User: The target is the DRBM domain of ribonuclease 3 from Nitratiruptor sp.

Target sequence: DFKTALQEFTQAHYGITPTYKLLGSSGPDHKKEFEVAVLLHEETISTAKGRSKKAAQQEAAKEALKILKA

Starting nanobody, numbered sequentially: QVQLVETGGGLVQPGGSLRLSCTASGFTVSKHAMTWYRQAPGKQRELVAVIISIINKTNYTDSVRGRFTISRDNTKNMVYLQMNSLKPEDTAVYYCNVPGSGSWGQGTQVTVSS

Backbone model:
Amino acid sequence: DFKTALQEFTQAHYGITPTYKLLGSSGPDHKKEFEVAVLLHEETISTAKGRSKKAAQQEAAKEALKILKA
Amino acid sequence: QVQLVETGGGLVQPGGSLRLSCTASGFTVSKHAMTWYRQAPGKQRELVAVIISIINKTNYTDSVRGRFTISRDNTKNMVYLQMNSLKPEDTAVYYCNVPGSGSWGQGTQVTVSS
């Protein structure tokens, strides 16, 4: 679970709990796509899209881990 | 409306230097992790450098580590990539971006050739 992994990583390394912000949705009604941002405090670390808010959060957490560990 | 414009590319000889600039509008660069990517002809776009303000982190892909430096100027709302000791394999179009964004600018061409 990427959200859990991200929280464990940022808490261990920085003492910060990540938060998630819904940026919006797009696309036709039958293929609606959601976009979410991952933040550490007020800084956006990554964004991602998904077919649900939960899926978008998982993808954003995955991207954030990649960026933080790069 | 978020816009990122890359400038500063050009033709240089191996061993030369260039400084790329990324001008941001519609958002504040100090409030976002910022990245540089590059894409050589026929290859996939690859991450080059990242800067994350809240944790004071910069990092680089292995092939450029020690040669390239990412930085930013918050008063000008700009991000930079200083490229030293350039090699022919650094030839590519360079892009700045916000991680996970699906929207890319035109980029700036860097060509390293004799």
């Amino acid at each position: 679970d990427f959200k859990t992994a991200l929280q464990e990583f940022t808490q261990a390394h920085y003492g910060i709990t990540p938060t998630y912000k819904l940026l919006g949705s797009s696309g036709p009604d039958h293929k609606k796509e959601f976009e979410v941002a991952v933040l550490l405090h007020e800084e956006t670390i990554s964004t991602a899209k998904g077919r649900s808010k939960k899926a978008a959060q998982q993808e954003a957490a995955k991207e954030a881990l990649k960026i933080l560990k790069a | 409306q978020v816009q990122l414009v890359e400038t500063g590319g050009g033709l240089v000889q191996p061993g030369g230097s260039l400084r790329l600039s990324c001008t941001a509008s519609g958002f504040t660069v100090s409030k976002h992790a910022m990245t540089w990517y590059r894409q050589a002809p026929g290859k996939q776009r690859e991450l080059v450098a990242v800067i994350i303000s809240i944790i004071n982190k910069t990092n680089y892909t292995d092939s450029v580590r020690g040669r390239f430096t990412i930085s930013r100027d918050n008063t000008k709302n700009m991000v930079y990539l200083q490229m030293n000791s350039l090699k022919p394999e650094d030839t590519a179009v360079y892009y700045c971006n916000v991680p996970g964004s699906g929207s890319w600018g035109q980029g700036t061409q860097v060509t390293v050739s004799s």

Model: Every structure and binding effect here is predicted computationally rather than measured.

User: What happens with I55F, P99D and G100A?

Model: The modelled interaction gets stronger. In the binder's CDR2, Phe55 keeps isoleucine's contact with target Tyr14 and also reaches Ile16. In CDR3, Asp99 gives up proline's packing on target Ile45 and Ile67 and lies along Thr44, Ser46 and Thr47, still backbone-bonded to Thr47. Ala100 trades glycine's hydrogen bond to Thr47 for contact with Ile67. The added nonpolar packing may help, though no single change can be credited. This variant becomes the template.

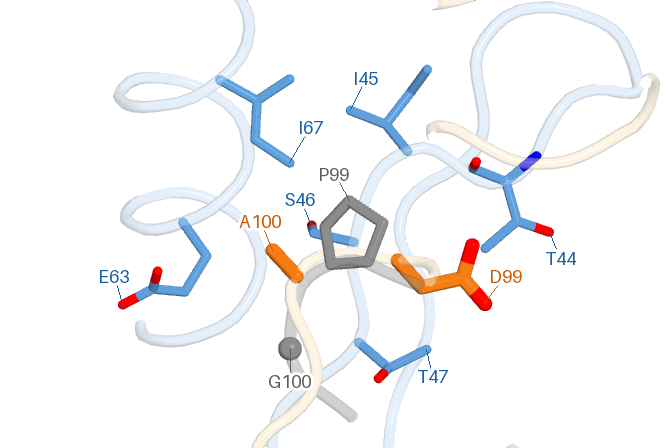
P99D and G100A near target Thr44 to Thr47 and Ile67, with old side chains gray, new ones orange and target residues blue. Here and below, any dashes link polar atoms that lie close in one sampled model; the discussion ignores those that don't recur across predictions.

User: And S53L, F55Y and A100L on that template?

Model: Predicted binding is much weaker, with no reliable placement on the target. In the template, Ser53 has a backbone hydrogen bond to target Glu43, Phe55 rests on Tyr14 and Ile16, and Ala100 touches Ile67. All three replacements are larger, so crowding is plausible but unconfirmed.

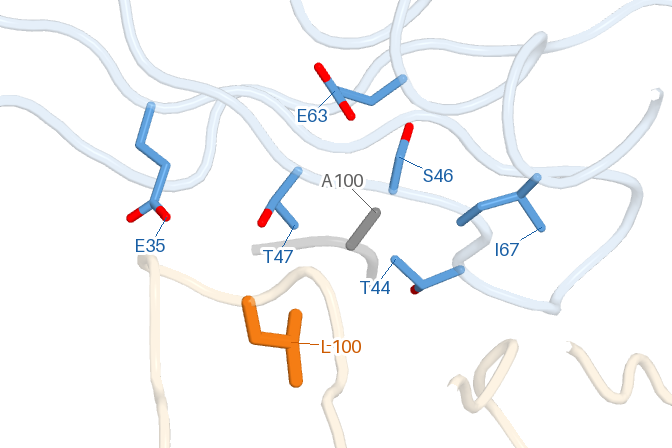
A100L, overlaid on the template's pose, near target Thr47, Glu63 and Ile67.

User: What about F55T, D99R and S101N?

Model: The predicted effect is strongly negative, and the binder finds no dependable pose. The changes remove the ring beside target Tyr14, put a long cation where Asp99 meets the target strand, and enlarge a serine that only grazes Thr47. Their effects can't be separated.

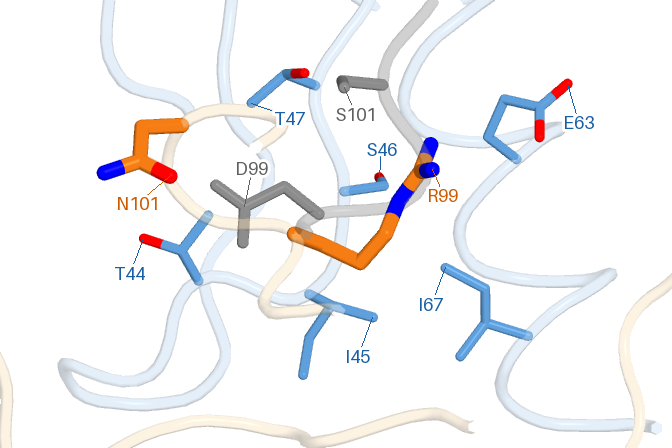
D99R and S101N near target Thr44 to Thr47, Glu63 and Ile67.

User: What does T35I do alone?

Model: This variant is expected to be a stronger binder. Thr35, in CDR1, already touches Ile67 on the target's helix. Isoleucine keeps that contact, and binder Ala33 now meets Ile67 too. It retains threonine's branched shape but replaces the hydroxyl with hydrocarbon, which probably suits this nonpolar partner. Ile35 joins the template.

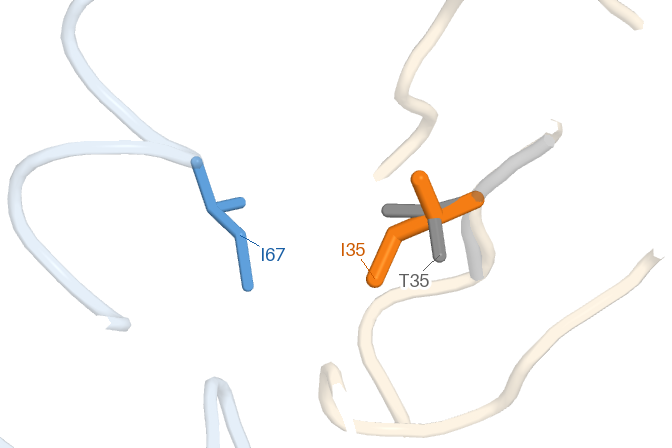
T35I beside target Ile67.

User: How do I35M, I54F and S101L fare?

Model: Together they are computed to be very unfavorable. Met35 still touches target Ile67. Phe54 keeps Ile16 and the backbone bond to Glu43 but exchanges Leu40 for His41, while Leu101 has no lasting contact. Binder Ala33 loses Ile67, and Asp99 loses its packing on Thr47. Flexible methionine or the bulkier ring may fit less snugly, though these modest shifts hardly explain so large a drop.

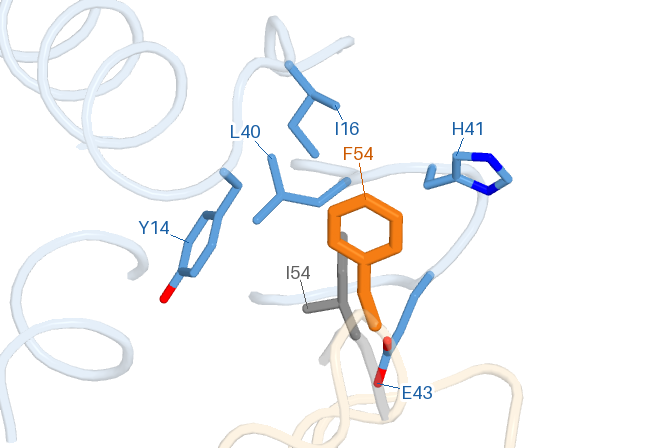
I54F among target Tyr14, Ile16, Leu40, His41 and Glu43.

User: What comes of S30D, I54D and K57L?

Model: The modelled interaction gets far weaker. Asp54 abandons isoleucine's packing on target Ile16 and Leu40 and puts a negative charge near Glu43, a likely source of repulsion. Asp30, like the serine, only brushes Glu43. Leu57 settles against Tyr14, which lysine scarcely reached, but binder Phe55 loses that contact.

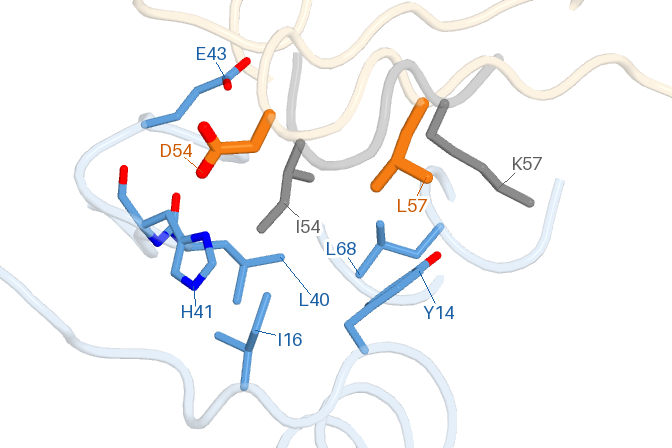
I54D and K57L near target Tyr14, Ile16, Leu40 and Glu43.

User: And S53A, I54F and A100N?

Model: Predicted binding is weaker. Ala53 preserves the backbone bond to target Glu43, and Phe54 again leaves Leu40, touching Ile16, His41 and Glu43. Asn100 stays against Ile67 and adds hydrogen bonds to Glu63, while binder Ala33 loses Ile67. Polar groups must shed water to form such bonds, so extra bonds need not bring a net gain.

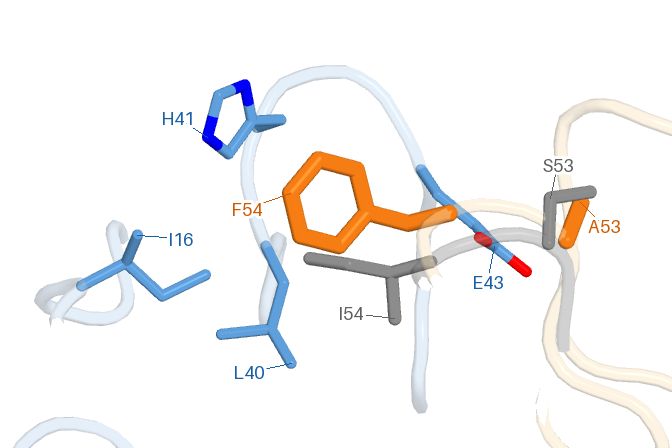
I54F and S53A near target Ile16, Leu40, His41 and Glu43.

User: What is the effect of K31H, A33K and F55L?

Model: It is predicted to be sharply negative, and no convincing complex forms. In the template, Lys31 and Ala33 pair backbone to backbone with target Thr44, and Phe55 covers Tyr14 and Ile16. Ala33 also sits against Ile45 and Ile67, an awkward setting for a long, charged lysine, which makes A33K the likeliest suspect.

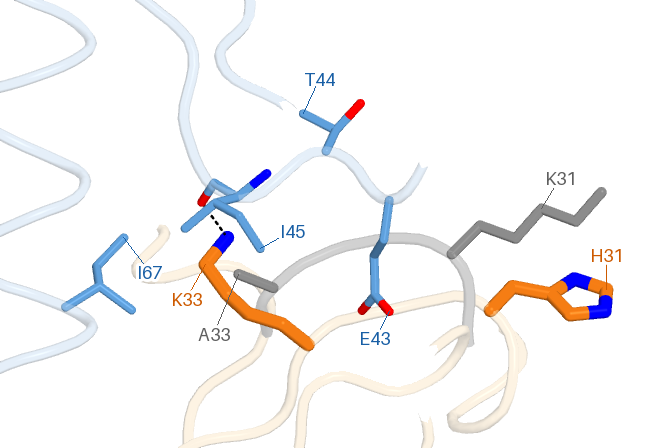
A33K and K31H near target Glu43, Thr44, Ile45 and Ile67.

User: What if F55I restores the starting residue?

Model: The variant is expected to be a weaker binder. Ile55 keeps target Tyr14 but no longer reaches Ile16, and binder Ala33 loses Ile67. Binder Ile52 and Ile54 gain contacts, apparently without compensating. Isoleucine branches close to the backbone and may fit this spot less well than phenylalanine.

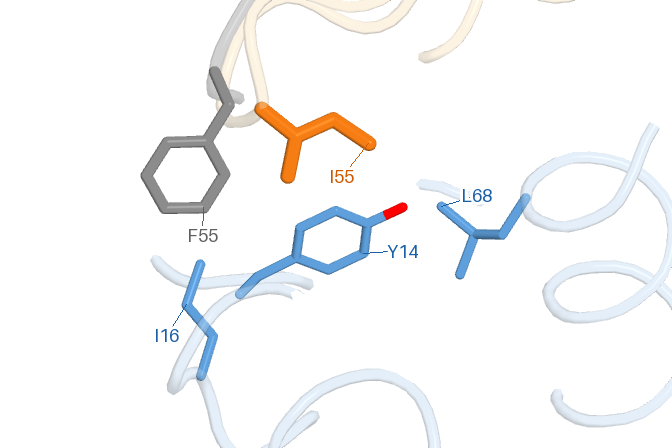
F55I beside target Tyr14, Ile16 and Leu68.

User: How about A100R by itself?

Model: That change is computed to be highly unfavorable. Alanine's methyl rests on target Ile67, whereas arginine only skims Thr47, and binder Ala33 also loses Ile67. Arginine forms no salt bridge despite nearby Glu63, and seems too long or too polar for alanine's place.

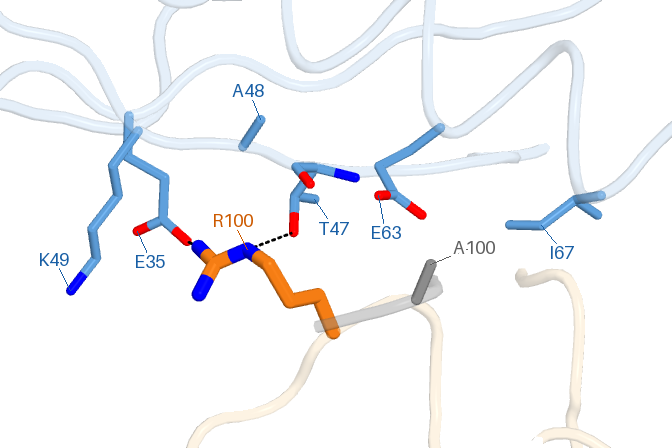
A100R near target Thr47, Glu63 and Ile67.

User: And F55E?

Model: Predicted binding is essentially unchanged, so the template keeps Phe55. Glu55 touches target Tyr14 but not Ile16, and binder Ile54 picks up Tyr14 too. Position 55 therefore seems to need neither a ring nor the Ile16 contact. The contacts don't clearly explain why glutamate fares better than isoleucine.

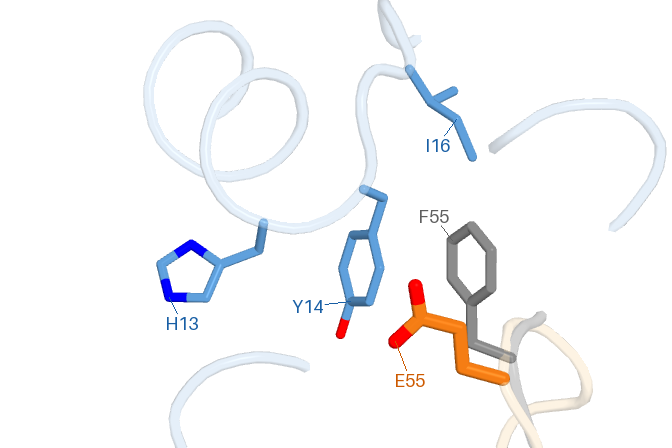
F55E beside target His13, Tyr14 and Ile16.

User: What do S53H, N59W and A100Y do?

Model: The modelled interaction gets much weaker, and the binder shifts position. His53 keeps the backbone bond to target Glu43. Trp59 packs against Ile67 and Ala70 but lacks asparagine's hydrogen bonds to the backbone of Ile67 and Leu68. Tyr100 leaves Ile67 to lie along Thr44 to Thr47, and binder residues 31 to 33 lose their hold on Thr44. The large rings appear to displace CDR1 from the strand.

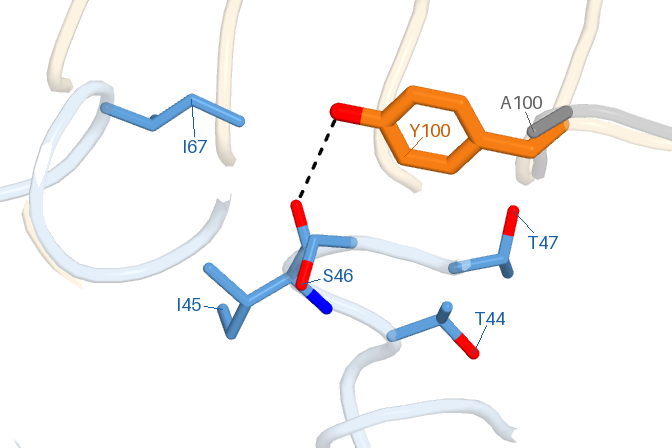
A100Y near target Thr44 to Thr47 and Ile67, with the template overlaid on the variant's pose.

User: What about K31R, S53H and S101T?

Model: Predicted binding is far weaker. Arg31 keeps its backbone pairing with target Thr44 and adds a salt bridge to Glu42. His53 retains the bond to Glu43, and Thr101 remains marginal beside Thr47. Target Ile67 loses binder Ala33 but gains Ile52. These contacts don't account for the drop, although every variant enlarging Ser53 so far fares badly.

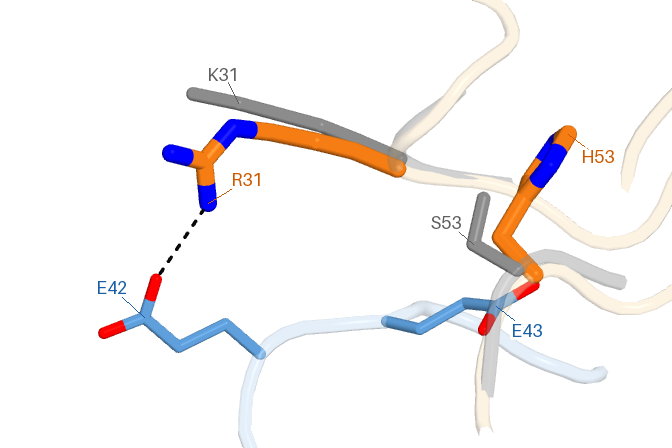
K31R and S53H beside target Glu42 and Glu43.

User: And I52Y, F55Y and D99E?

Model: The predicted effect is heavily negative, with no trustworthy binding pose. In the template, Ile52 rests on target Ile45, Phe55 on Tyr14 and Ile16, and Asp99 along the strand. Two tyrosines and a longer acid may overfill these sites, but no individual cause can be identified.

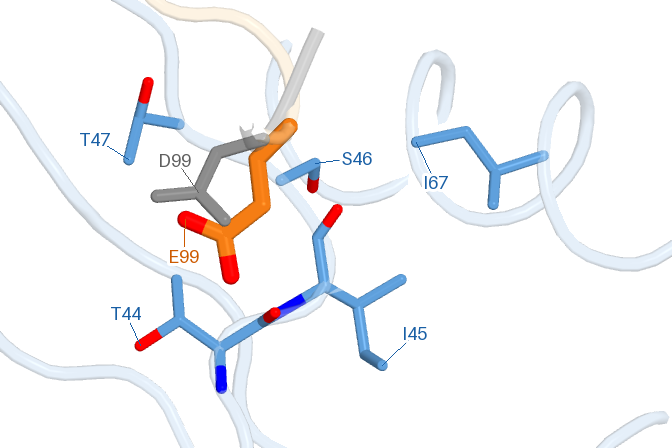
D99E, overlaid on the template's pose, near target Thr44 to Thr47 and Ile67.

User: How do S30G, I35L and F55H turn out?

Model: They are computed to be unfavorable. Gly30 loses serine's faint contact with target Glu43, and Leu35 still meets Ile67. His55 holds Tyr14 without Ile16, while binder Ile54 gains Tyr14. Glu55 shows that same pattern at no predicted cost, so leucine's different branching or glycine's flexibility may matter more.

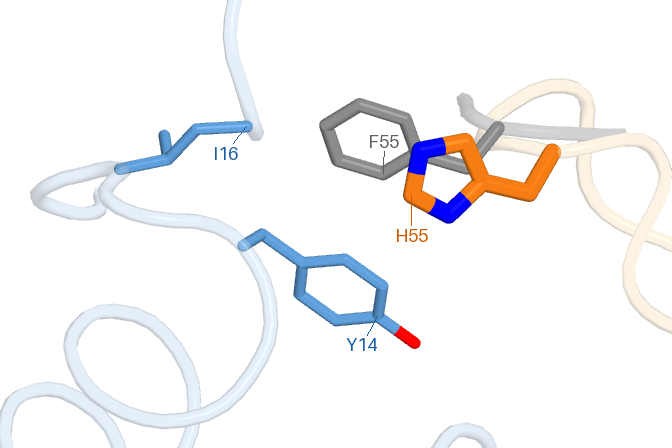
F55H beside target Tyr14 and Ile16.

User: What happens with F55L, K57L and D99S?

Model: This variant is expected to be a stronger binder. Leu55 keeps target Tyr14 and exchanges Ile16 for Leu40, a good nonpolar match, while binder Ile54 moves from Leu40 toward His41 and Glu43. Leu57, like lysine, only grazes Tyr14 and Leu68. Ser99 packs less extensively than aspartate but keeps the Thr47 backbone pairing and adds a hydrogen bond to Thr44's backbone. Binder Ala33 loses Ile67 here too, so that contact seems dispensable. All three changes enter the template.

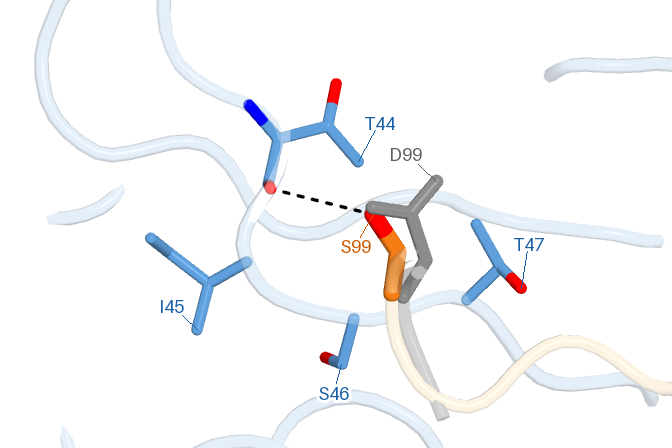
D99S along target Thr44 to Thr47.

User: And reversing one of them with S99D?

Model: The predicted effect is about neutral, and the template keeps Ser99. Aspartate loses the hydrogen bond to target Thr44, regains packing on Thr44 and Thr47, and preserves the backbone pairing. The previous gain therefore probably comes from F55L, K57L or both.

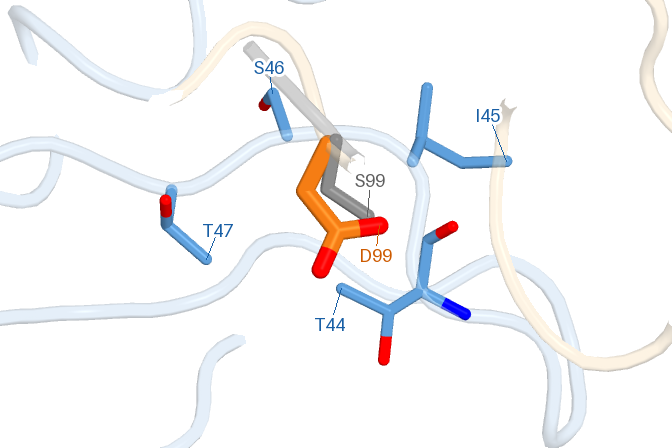
S99D along target Thr44 to Thr47.

User: Which design is best overall, and what does this target want?

Model: The best carries T35I, I55L, K57L, P99S and G100A. It has a confidently modelled interface and is expected to be a much stronger binder than the starting nanobody.

Final sequence: QVQLVETGGGLVQPGGSLRLSCTASGFTVSKHAMIWYRQAPGKQRELVAVIISILNLTNYTDSVRGRFTISRDNTKNMVYLQMNSLKPEDTAVYYCNVSASGSWGQGTQVTVSS

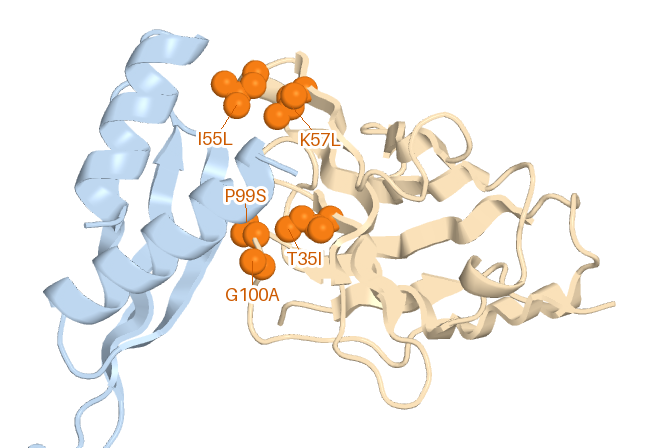
The final complex, with the target pale blue, the binder pale orange and side chains that differ from the start as orange spheres.

The predictions favor a binder that grips the target's Glu43 to Thr47 strand through backbone hydrogen bonds. Binder residues 31 and 33 pair with Thr44, 53 and 54 bond to Glu43, and 99 pairs with Thr47. Small side chains seem to suit this arrangement: alanine at 33 and 100, serine at 53, and serine or aspartate at 99.

Around the strand, they favor medium-sized nonpolar residues. Binder Ile35, the clearest single gain, joins Val50 and framework Leu47 on target Ile67, while Ile52 covers Ile45. Isoleucine is preferred at 54. Position 55, beside target Tyr14, is more tolerant: the best design pairs Leu55 with Leu57, but phenylalanine and glutamate also serve, and isoleucine less well.

The predictions most clearly disfavor arginine at binder position 100. On evidence from combined changes only, they also argue against bulk at 33, 52 and 53, an acid at 54 beside target Glu43, and large rings that displace CDR1, even when a variant gains a salt bridge or hydrogen bond.